# Mutating a nanobody against a Streptomyces protein

The target was a helicase associated domain-containing protein from Streptomyces.

Target sequence: MRAGRGADTEGGLPIGKDALGSWVKRQCTLYTSLHPDQQHLLAAIGITLEAAQARVGPRDSRRRTTTPRFETDVAHARSYAAQHGHLASHAGEEHEGFPIGRWLAEHRQRARKTMGTSPQARVLASLDPWWNPPWPMRWQYAYHHARTHPDAPRAARWITAQRRAGPLLHPDQQQLLADIGISVGRLSFQRGPSCSL

Starting nanobody, numbered sequentially: QVQLQESGGGLVQAGGSLRLSCAASGRISSDDLMGWFRQAPGTEREFVAAIYWISGSSYYADSVKGRFTISIDKAKNTVYLQMNSLKPEDTAVYYCAAYVEDPPGVFFLYWGQGTQVTVSS

Backbone model:
């Protein structure tokens, strides 16, 4: 019960070069929507508008900001992410009386149409970089359950299944599992018959 | 139990197209993961493409993105791999794989027998 609970966080944020790089990339993407004081702080560490645009390329700034309805509703997603550390809610889940599961599912569908470039998708990605992964959300929910309840029988069975799926898992799924100490071996391959003509 | 039967392999000229089929015997009733691997002589088996059965979420190896498309026909219990703009380096035995949950909480990895694809230059 105890081994996985306190060991995976330093204040709830990932520690490492890749995590810092992801944070920098997000600040560059969102640079023009940051408060001027935040822009000045980023400039102090060498991140200016010109450098930010060079890293992520020109965005379609004519595309627009988020809508007033989105700004009202996203407060629930922010609260959910603050509490859970992710946005992998199940479809029927409510948070503070808000239908967060259904709301996120609708935004994932919209994000697929814009290939993730909308202002709404960028805000949600800032809360959880895996809010809209290329695999089913059911997998992402099970991953977070296993991460937080590794000794539960359901989590143990699920982990065993992921090790066996190894060669078929998306590389980023494999990395997420590795981040919680689960290696999905490349040598779990069974050899099929190869001498058929 | 699930058995996988590949078909559609053969000889094709570079730039051509081929469609592989993988018929599954047995019920696929959850969002199981199915896919294609390939193995050229003297190499390890490499991932090509995968698709989730119910959701239809799919992904590809970088070497085939934009040229290959994985798809499913649930009524025929069949997974397809449409291979366009074929190159000689696509020459391999192509294997279908299925990672199936049945009963709930129990998973099995199944492989087909393979089908040869040969792309001549």
């Amino acid at each position: 019960m105890r081994a996985g609970r306190g060991a995976d966080t330093e204040g709830g944020l990932p520690i490492g070069k890749d995590a810092l790089g992801s944070w920098v990339k997000r600040q560059c993407t969102l640079y023009t929507s940051l408060h001027p004081d935040q822009q000045h702080l980023l400039a102090a560490i060498g991140i200016t508008l010109e450098a930010a645009q060079a890293r992520v390329g020109p965005r379609d700034s004519r595309r627009r900001t988020t809508t007033p309805r989105f700004e009202t509703d996203v407060a629930h997603a922010r609260s959910y992410a603050a509490q859970h550390g992710h946005l992998a809610s199940h479809a029927g889940e409510e948070h503070e009386g808000f239908p967060i599961g259904r709301w996120l599912a609708e935004h994932r569908q919209r994000a697929r149409k814009t290939m993730g470039t909308s202002p709404q998708a960028r805000v949600l990605a800032s809360l959880d970089p895996w809010w809209n992964p290329p695999w089913p959300m059911r997998w992402q929910y099970a991953y977070h359950h296993a991460r937080t309840h590794p000794d539960a029988p359901r989590a143990a069975r699920w982990i065993t299944a992921q090790r066996r799926a190894g060669p078929l898992l998306h590389p980023d799924q494999q990395q997420l599992l590795a981040d919680i100490g689960i290696s999905v071996g490349r040598l779990s391959f069974q050899r099929g018959p190869s001498c058929s003509l | 139990q699930v058995q996988l039967q590949e078909s559609g392999g053969g000889l094709v000229q570079a730039g051509g197209s081929l469609r592989l089929s993988c018929a599954a015997s047995g019920r696929i009733s959850s969002d199981d993961l199915m896919g294609w691997f390939r193995q050229a002589p003297g190499t390890e088996r490499e991932f090509v493409a995968a698709i989730y059965w119910i959701s239809g979420s799919s992904y590809y190896a970088d070497s085939v993105k934009g040229r290959f498309t994985i798809s499913i026909d649930k009524a025929k219990n069949t997974v397809y791999l449409q291979m366009n703009s074929l190159k000689p380096e696509d020459t391999a035995v192509y294997y279908c794989a299925a990672y199936v949950e049945d009963p709930p909480g129990v998973f099995f990895l199944y492989w087909g027998q393979g089908t040869q694809v040969t792309v001549s230059s």

No experiment stands behind the structures or binding outcomes below; all are computed predictions.

## Step 1: P104->Y

P104->Y was a loss for predicted binding. The proline, in the binder's CDR3 loop, had no stable target contact, and the tyrosine variant could not be placed reliably on the target, leaving no contacts to explain the result. The starting design remained the current lead.

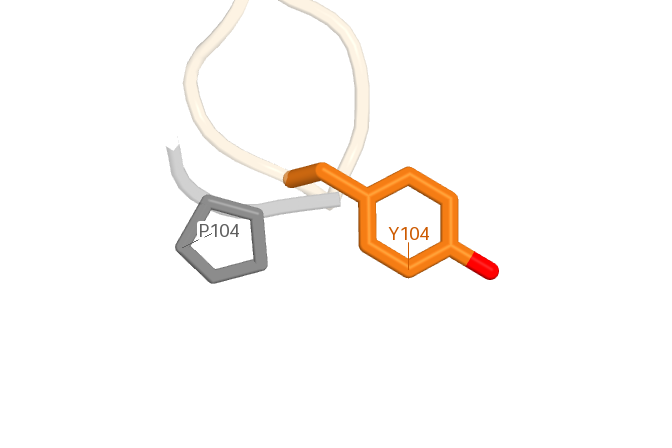
P104->Y, with the old side chain gray and the new one orange; target residues, blue in close-ups, are too distant to appear here. Here and below, any dashes link polar atoms that lie close in one sampled model; the text follows the consensus of the predictions, so the two can differ.

## Step 2: S55->T

I'd call S55->T neutral for predicted binding. In CDR2, the serine had only grazed target P136, whereas threonine hydrogen-bonded to the backbone of target P134. The binder shifted, gaining some packing and losing some, so the effects may have cancelled. The mutation was not kept.

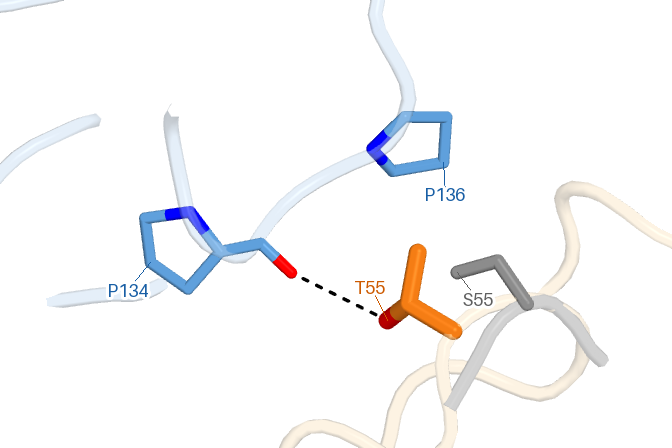
S55->T beside target P134 and P136.

## Step 3: F107->G and F108->Y

After F107->G and F108->Y, the binder was predicted to bind tighter, and both CDR3 mutations were kept. Glycine gave up the ring's packing against target A161 but retained the backbone hydrogen bond to target R164. Neither residue at 108 made a lasting contact. Removing bulk may have let the loop resettle, since binder L109 now reached target L168, but neither mutation was tested alone.

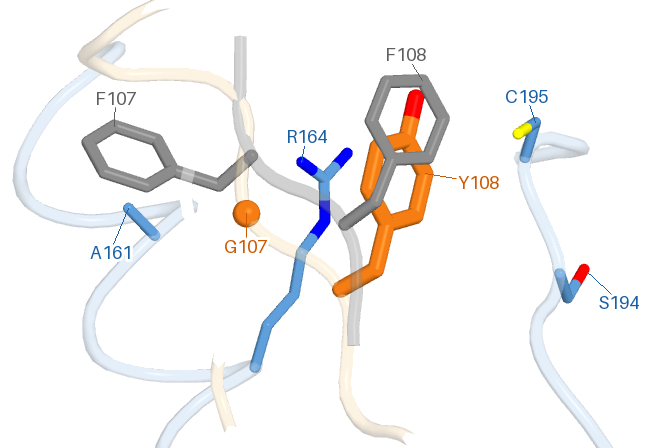
F107->G and F108->Y with target A161, R164, S194 and C195.

## Step 4: Y110->V

In the model, the Y110->V variant engaged the target less strongly than the current lead, and it was dropped. The binder moved, but this CDR3 position had no persistent target contact before or after, so direct contacts did not explain the loss.

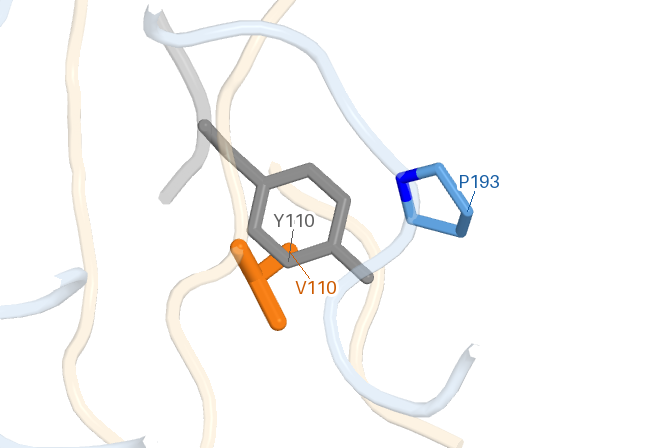
Y110->V near target P193.

## Step 5: Y99->H, P104->Y and V106->D

When Y99->H, P104->Y and V106->D were applied to CDR3, predicted binding went up, and all three were carried forward. H99 preserved the tyrosine's hydrogen bond to the target A161 backbone and its packing on target A161 and A165, though not on R164. Y104, unfavorable alone in step 1, brushed target R154 and R157.

Where valine had scarcely reached target R164, D106 formed a salt bridge with target R157. An acid plausibly suited this arginine-rich helix, although the credit could not be divided. In the shifted pose, framework F47 and W111 also met target L168 and L187, respectively.

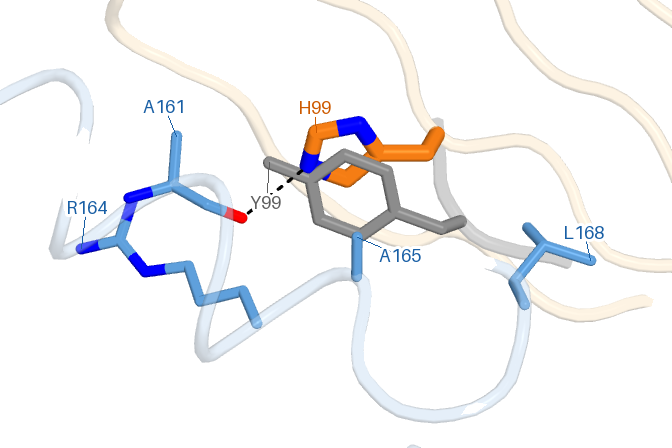
Y99->H among target A161, R164, A165 and L168.

## Step 6: S58->T

S58->T left predicted affinity diminished versus the current lead and was discarded. Neither residue at this CDR2 position held a target contact, and binder E101 even gained a salt bridge to target R138. The contacts left the decline unexplained.

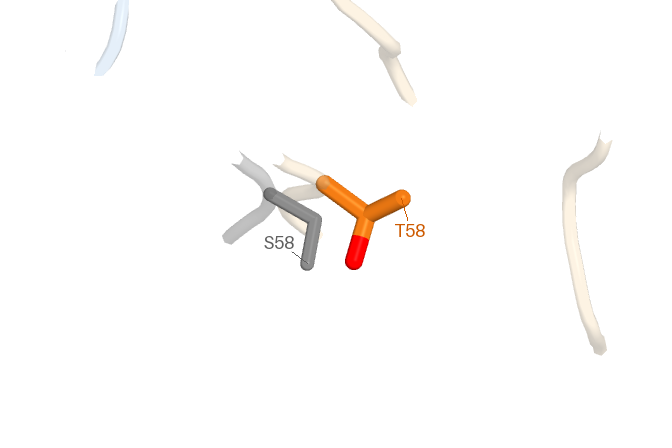
S58->T, with no target residue near enough to draw.

## Step 7: S30->D, D31->E and W53->G

Together, S30->D, D31->E and W53->G were a gain for predicted binding and entered the current lead. In CDR1, D31 had been resting against target P136; the longer glutamate kept that contact and added packing and a salt bridge with target R138. As the pose adjusted, binder D32 also paired with that arginine. Positions 30 and 53, the latter in CDR2, made no stable contact in either form. Better charge pairing was a likely contributor, though no mutation was isolated.

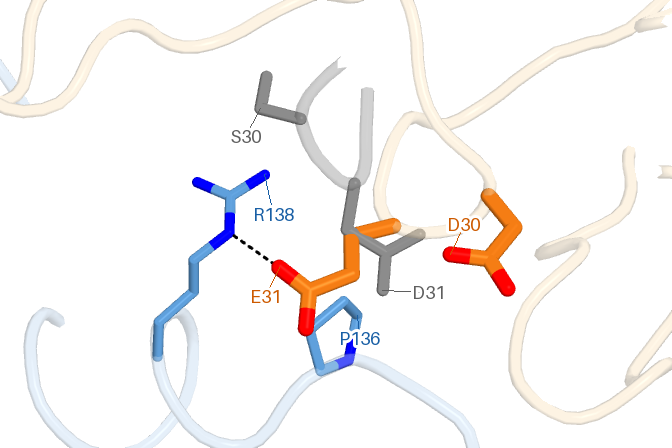
D31->E and S30->D with target P136 and R138.

## Step 8: H99->I, D106->N and Y108->F

I'd call H99->I with D106->N and Y108->F a heavy loser for predicted binding. Isoleucine packed on target A165 and L168, but its nonpolar side chain could not replace histidine's hydrogen bond to target A161. Binder D106, by now paired with target R164, traded that salt bridge for asparagine's hydrogen bond to the target W158 backbone. Binder Y108 had also settled against R164, a contact phenylalanine lacked. The lost polar interactions probably mattered, and none of the mutations was retained.

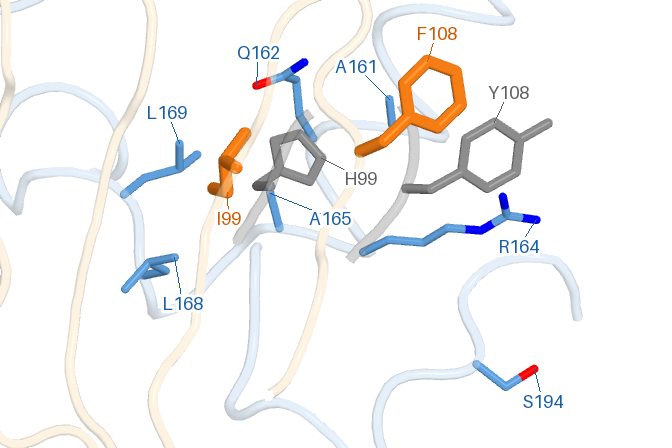
H99->I and Y108->F with target residues including A161, R164, A165 and L168.

## Step 9: I28->T, P103->S and Y104->S

After I28->T, P103->S and Y104->S, the binder was expected to bind more loosely, so the current lead stood. CDR1 position 28 had no steady contact either way. Binder S103 kept proline's backbone hydrogen bond to target R154, but S104 lost tyrosine's to target R157, and binder G105 lost its bond to target W158. The serines may have made CDR3 too flexible to hold its backbone in place.

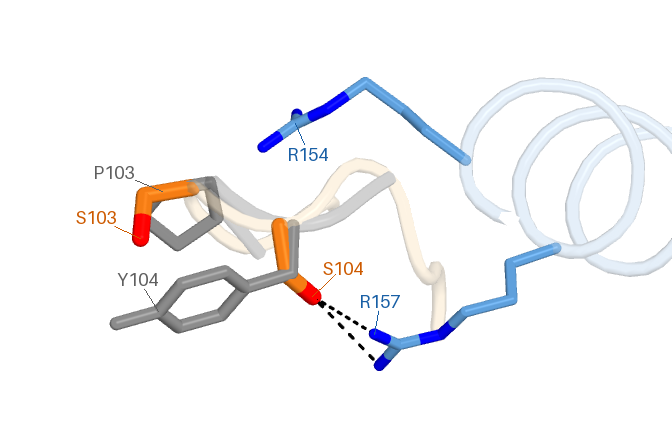
Y104->S and P103->S beside target R154 and R157.

## Step 10: E31->I, P103->K and D106->E

The variant carrying E31->I, P103->K and D106->E was modelled to engage the target far less strongly than the current lead, and was set aside. I31 lost glutamate's hold on target P136 and R138. K103 lost the backbone hydrogen bond to target R154 and brought a positive charge toward a basic surface. E106 formed salt bridges with target R157 and R164, which apparently could not compensate.

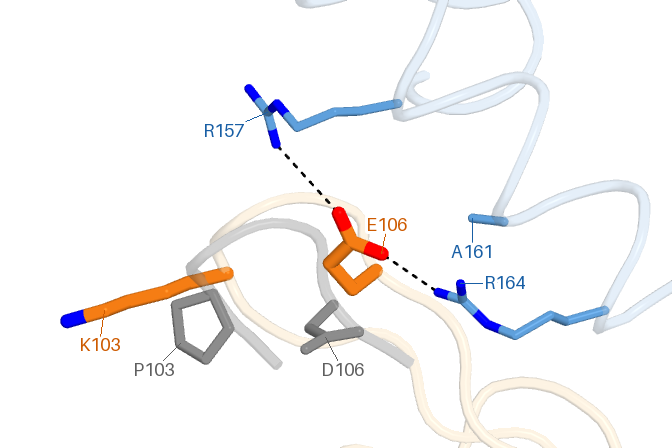
D106->E and P103->K with target R157, A161 and R164, the old binder overlaid on the new pose.

## Step 11: D32->P, H99->E and P103->R

When D32->P, H99->E and P103->R were applied, predicted binding went down sharply, and the set was rejected. The original residues had bonded to target R138, A161 and R154, respectively. The variant had no reliable pose, so a distorted CDR1 or repulsion between arginines could only be conjectured.

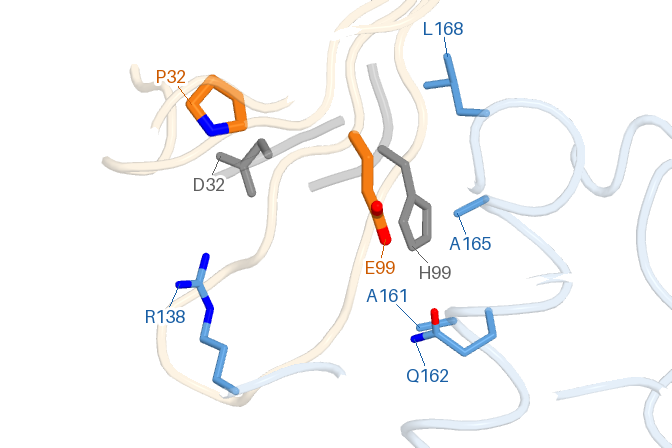
H99->E and D32->P with target R138, A161, Q162, A165 and L168.

## Step 12: E101->W and G105->E

With E101->W and G105->E, computed affinity was diminished, and the current lead was unchanged. In CDR3, E101 had made a salt bridge to target R138 and hydrogen bonds to target W158 and Q162; tryptophan merely lay against R138. Position 105 exchanged its backbone bond to target W158 for one to R164, while binder D32 and H99 lost their bonds to the target. Bulk seemed a poor substitute for this polar network.

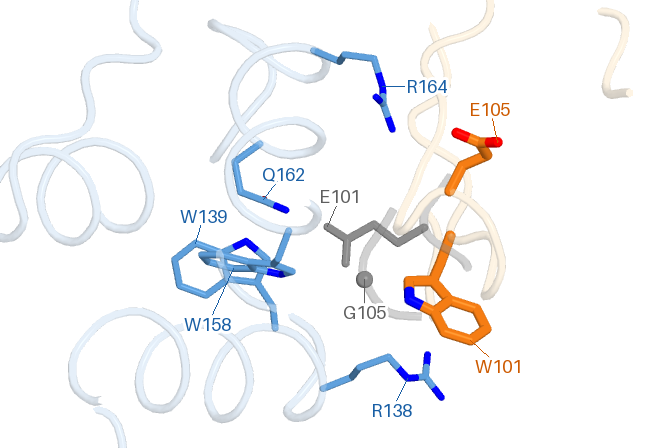
E101->W and G105->E with target R138, W139, W158, Q162 and R164.

## Step 13: S55->T

S55->T was a gain for predicted binding and was kept. Unlike in step 2, the serine already hydrogen-bonded to the backbone of target P134 and packed against that residue. Threonine preserved this and also reached target W135, presumably through its extra methyl group. Binder L109 gained contacts with target R164 and Q190. The once neutral mutation probably helped because the loop now sat differently.

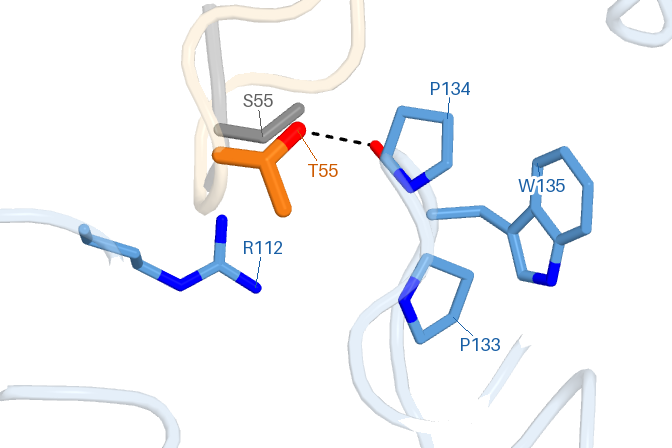
S55->T with target R112, P133, P134 and W135.

## Step 14: D32->Y and Y52->H

I'd call D32->Y with Y52->H a loser for predicted binding by a wide margin. Y32 forfeited the salt bridge to target R138. In CDR2, H52 still packed on target W135 and P136 but lost tyrosine's packing and hydrogen bond with target Q173, perhaps because it was too short. Either loss could have dominated, and both mutations were dropped.

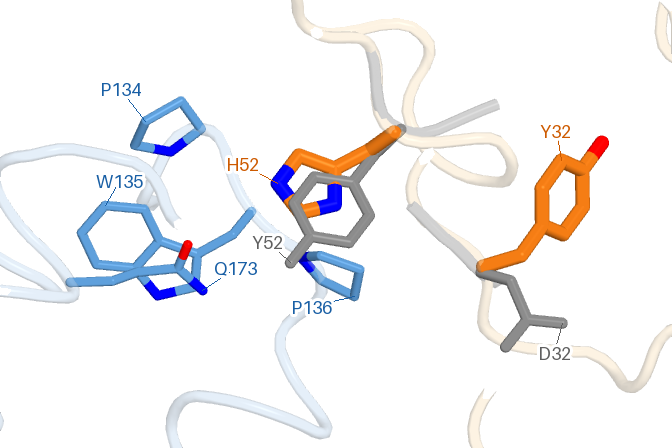
Y52->H and D32->Y with target P134, W135, P136 and Q173, the old binder overlaid on the new pose.

## Step 15: L109->Y

After L109->Y, the binder was predicted to bind much more loosely, so leucine stayed. This CDR3 residue had packed against target R164 and hydrogen-bonded through its backbone to target Q190. Tyrosine lay instead against target A165, L168 and F189. Binder L33, H99 and P103 all lost contacts, suggesting that accommodating the larger ring disturbed the wider interface.

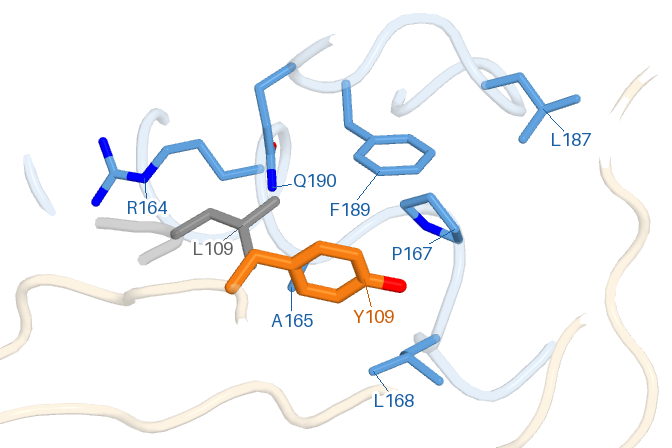
L109->Y among target residues including R164, A165, L168, F189 and Q190.

## Step 16: T55->S and D106->N

The variant with T55->S and D106->N engaged the target less strongly than the current lead in the prediction, and was not adopted. S55 kept its hydrogen bond to target P134 but lost target W135. Uncharged N106 only skimmed target R157 and A161, giving up the salt bridge to target R164, and binder Y108 and L109 also released that arginine. The aspartate may have positioned it for those neighbors, although reversing step 13 could itself explain the decline.

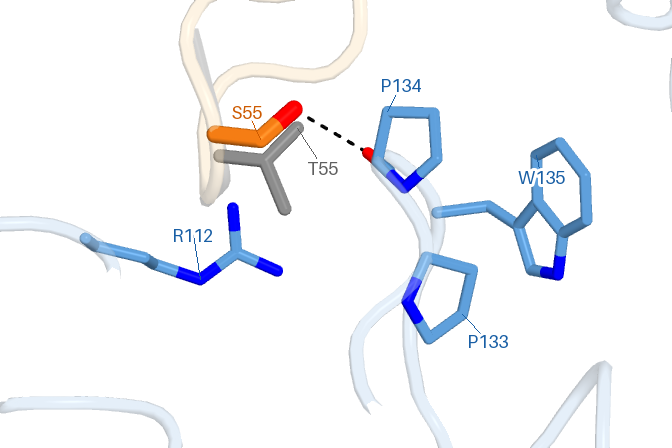
T55->S with target R112, P133, P134 and W135.

## The resulting design

The best design was the lead from step 13, predicted to bind far better than the start. It carried S30->D, D31->E, W53->G, S55->T, Y99->H, P104->Y, V106->D, F107->G and F108->Y.

Final sequence: QVQLQESGGGLVQAGGSLRLSCAASGRISDEDLMGWFRQAPGTEREFVAAIYGITGSSYYADSVKGRFTISIDKAKNTVYLQMNSLKPEDTAVYYCAAHVEDPYGDGYLYWGQGTQVTVSS

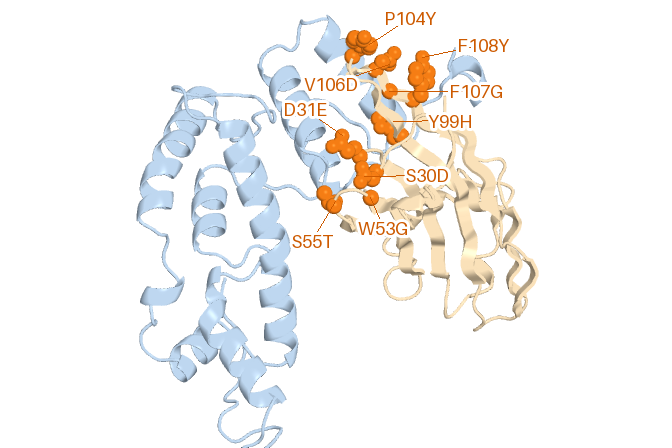
The final complex, with the target pale blue, the binder pale orange and side chains that differ from the start as orange spheres.

## What this target wants from a binder

The predictions favored acids facing the target's arginines: binder E31 and D32 at R138, and binder D106 at R164. They also favored hydrogen-bonding side chains at binder positions 52, 99 and 101, with tyrosine reaching target Q173, histidine the target A161 backbone and glutamate target Q162. Threonine suited position 55 once it sat against target P134 and W135.

CDR3 fared best with P103, Y104, G105 and G107 presenting their backbone to the target helix from R154 to R164, and with leucine at 109. Binder L33, F37, F47 and Y59 covered the hydrophobic target stretch from P167 to L169, though they were never varied.

The predictions disfavored tyrosine at 109 and combinations that removed these acids or hydrogen bonds or put a positive charge at 103. Even S58 and Y110, which had no steady target contact, were better left unchanged in the substitutions tried.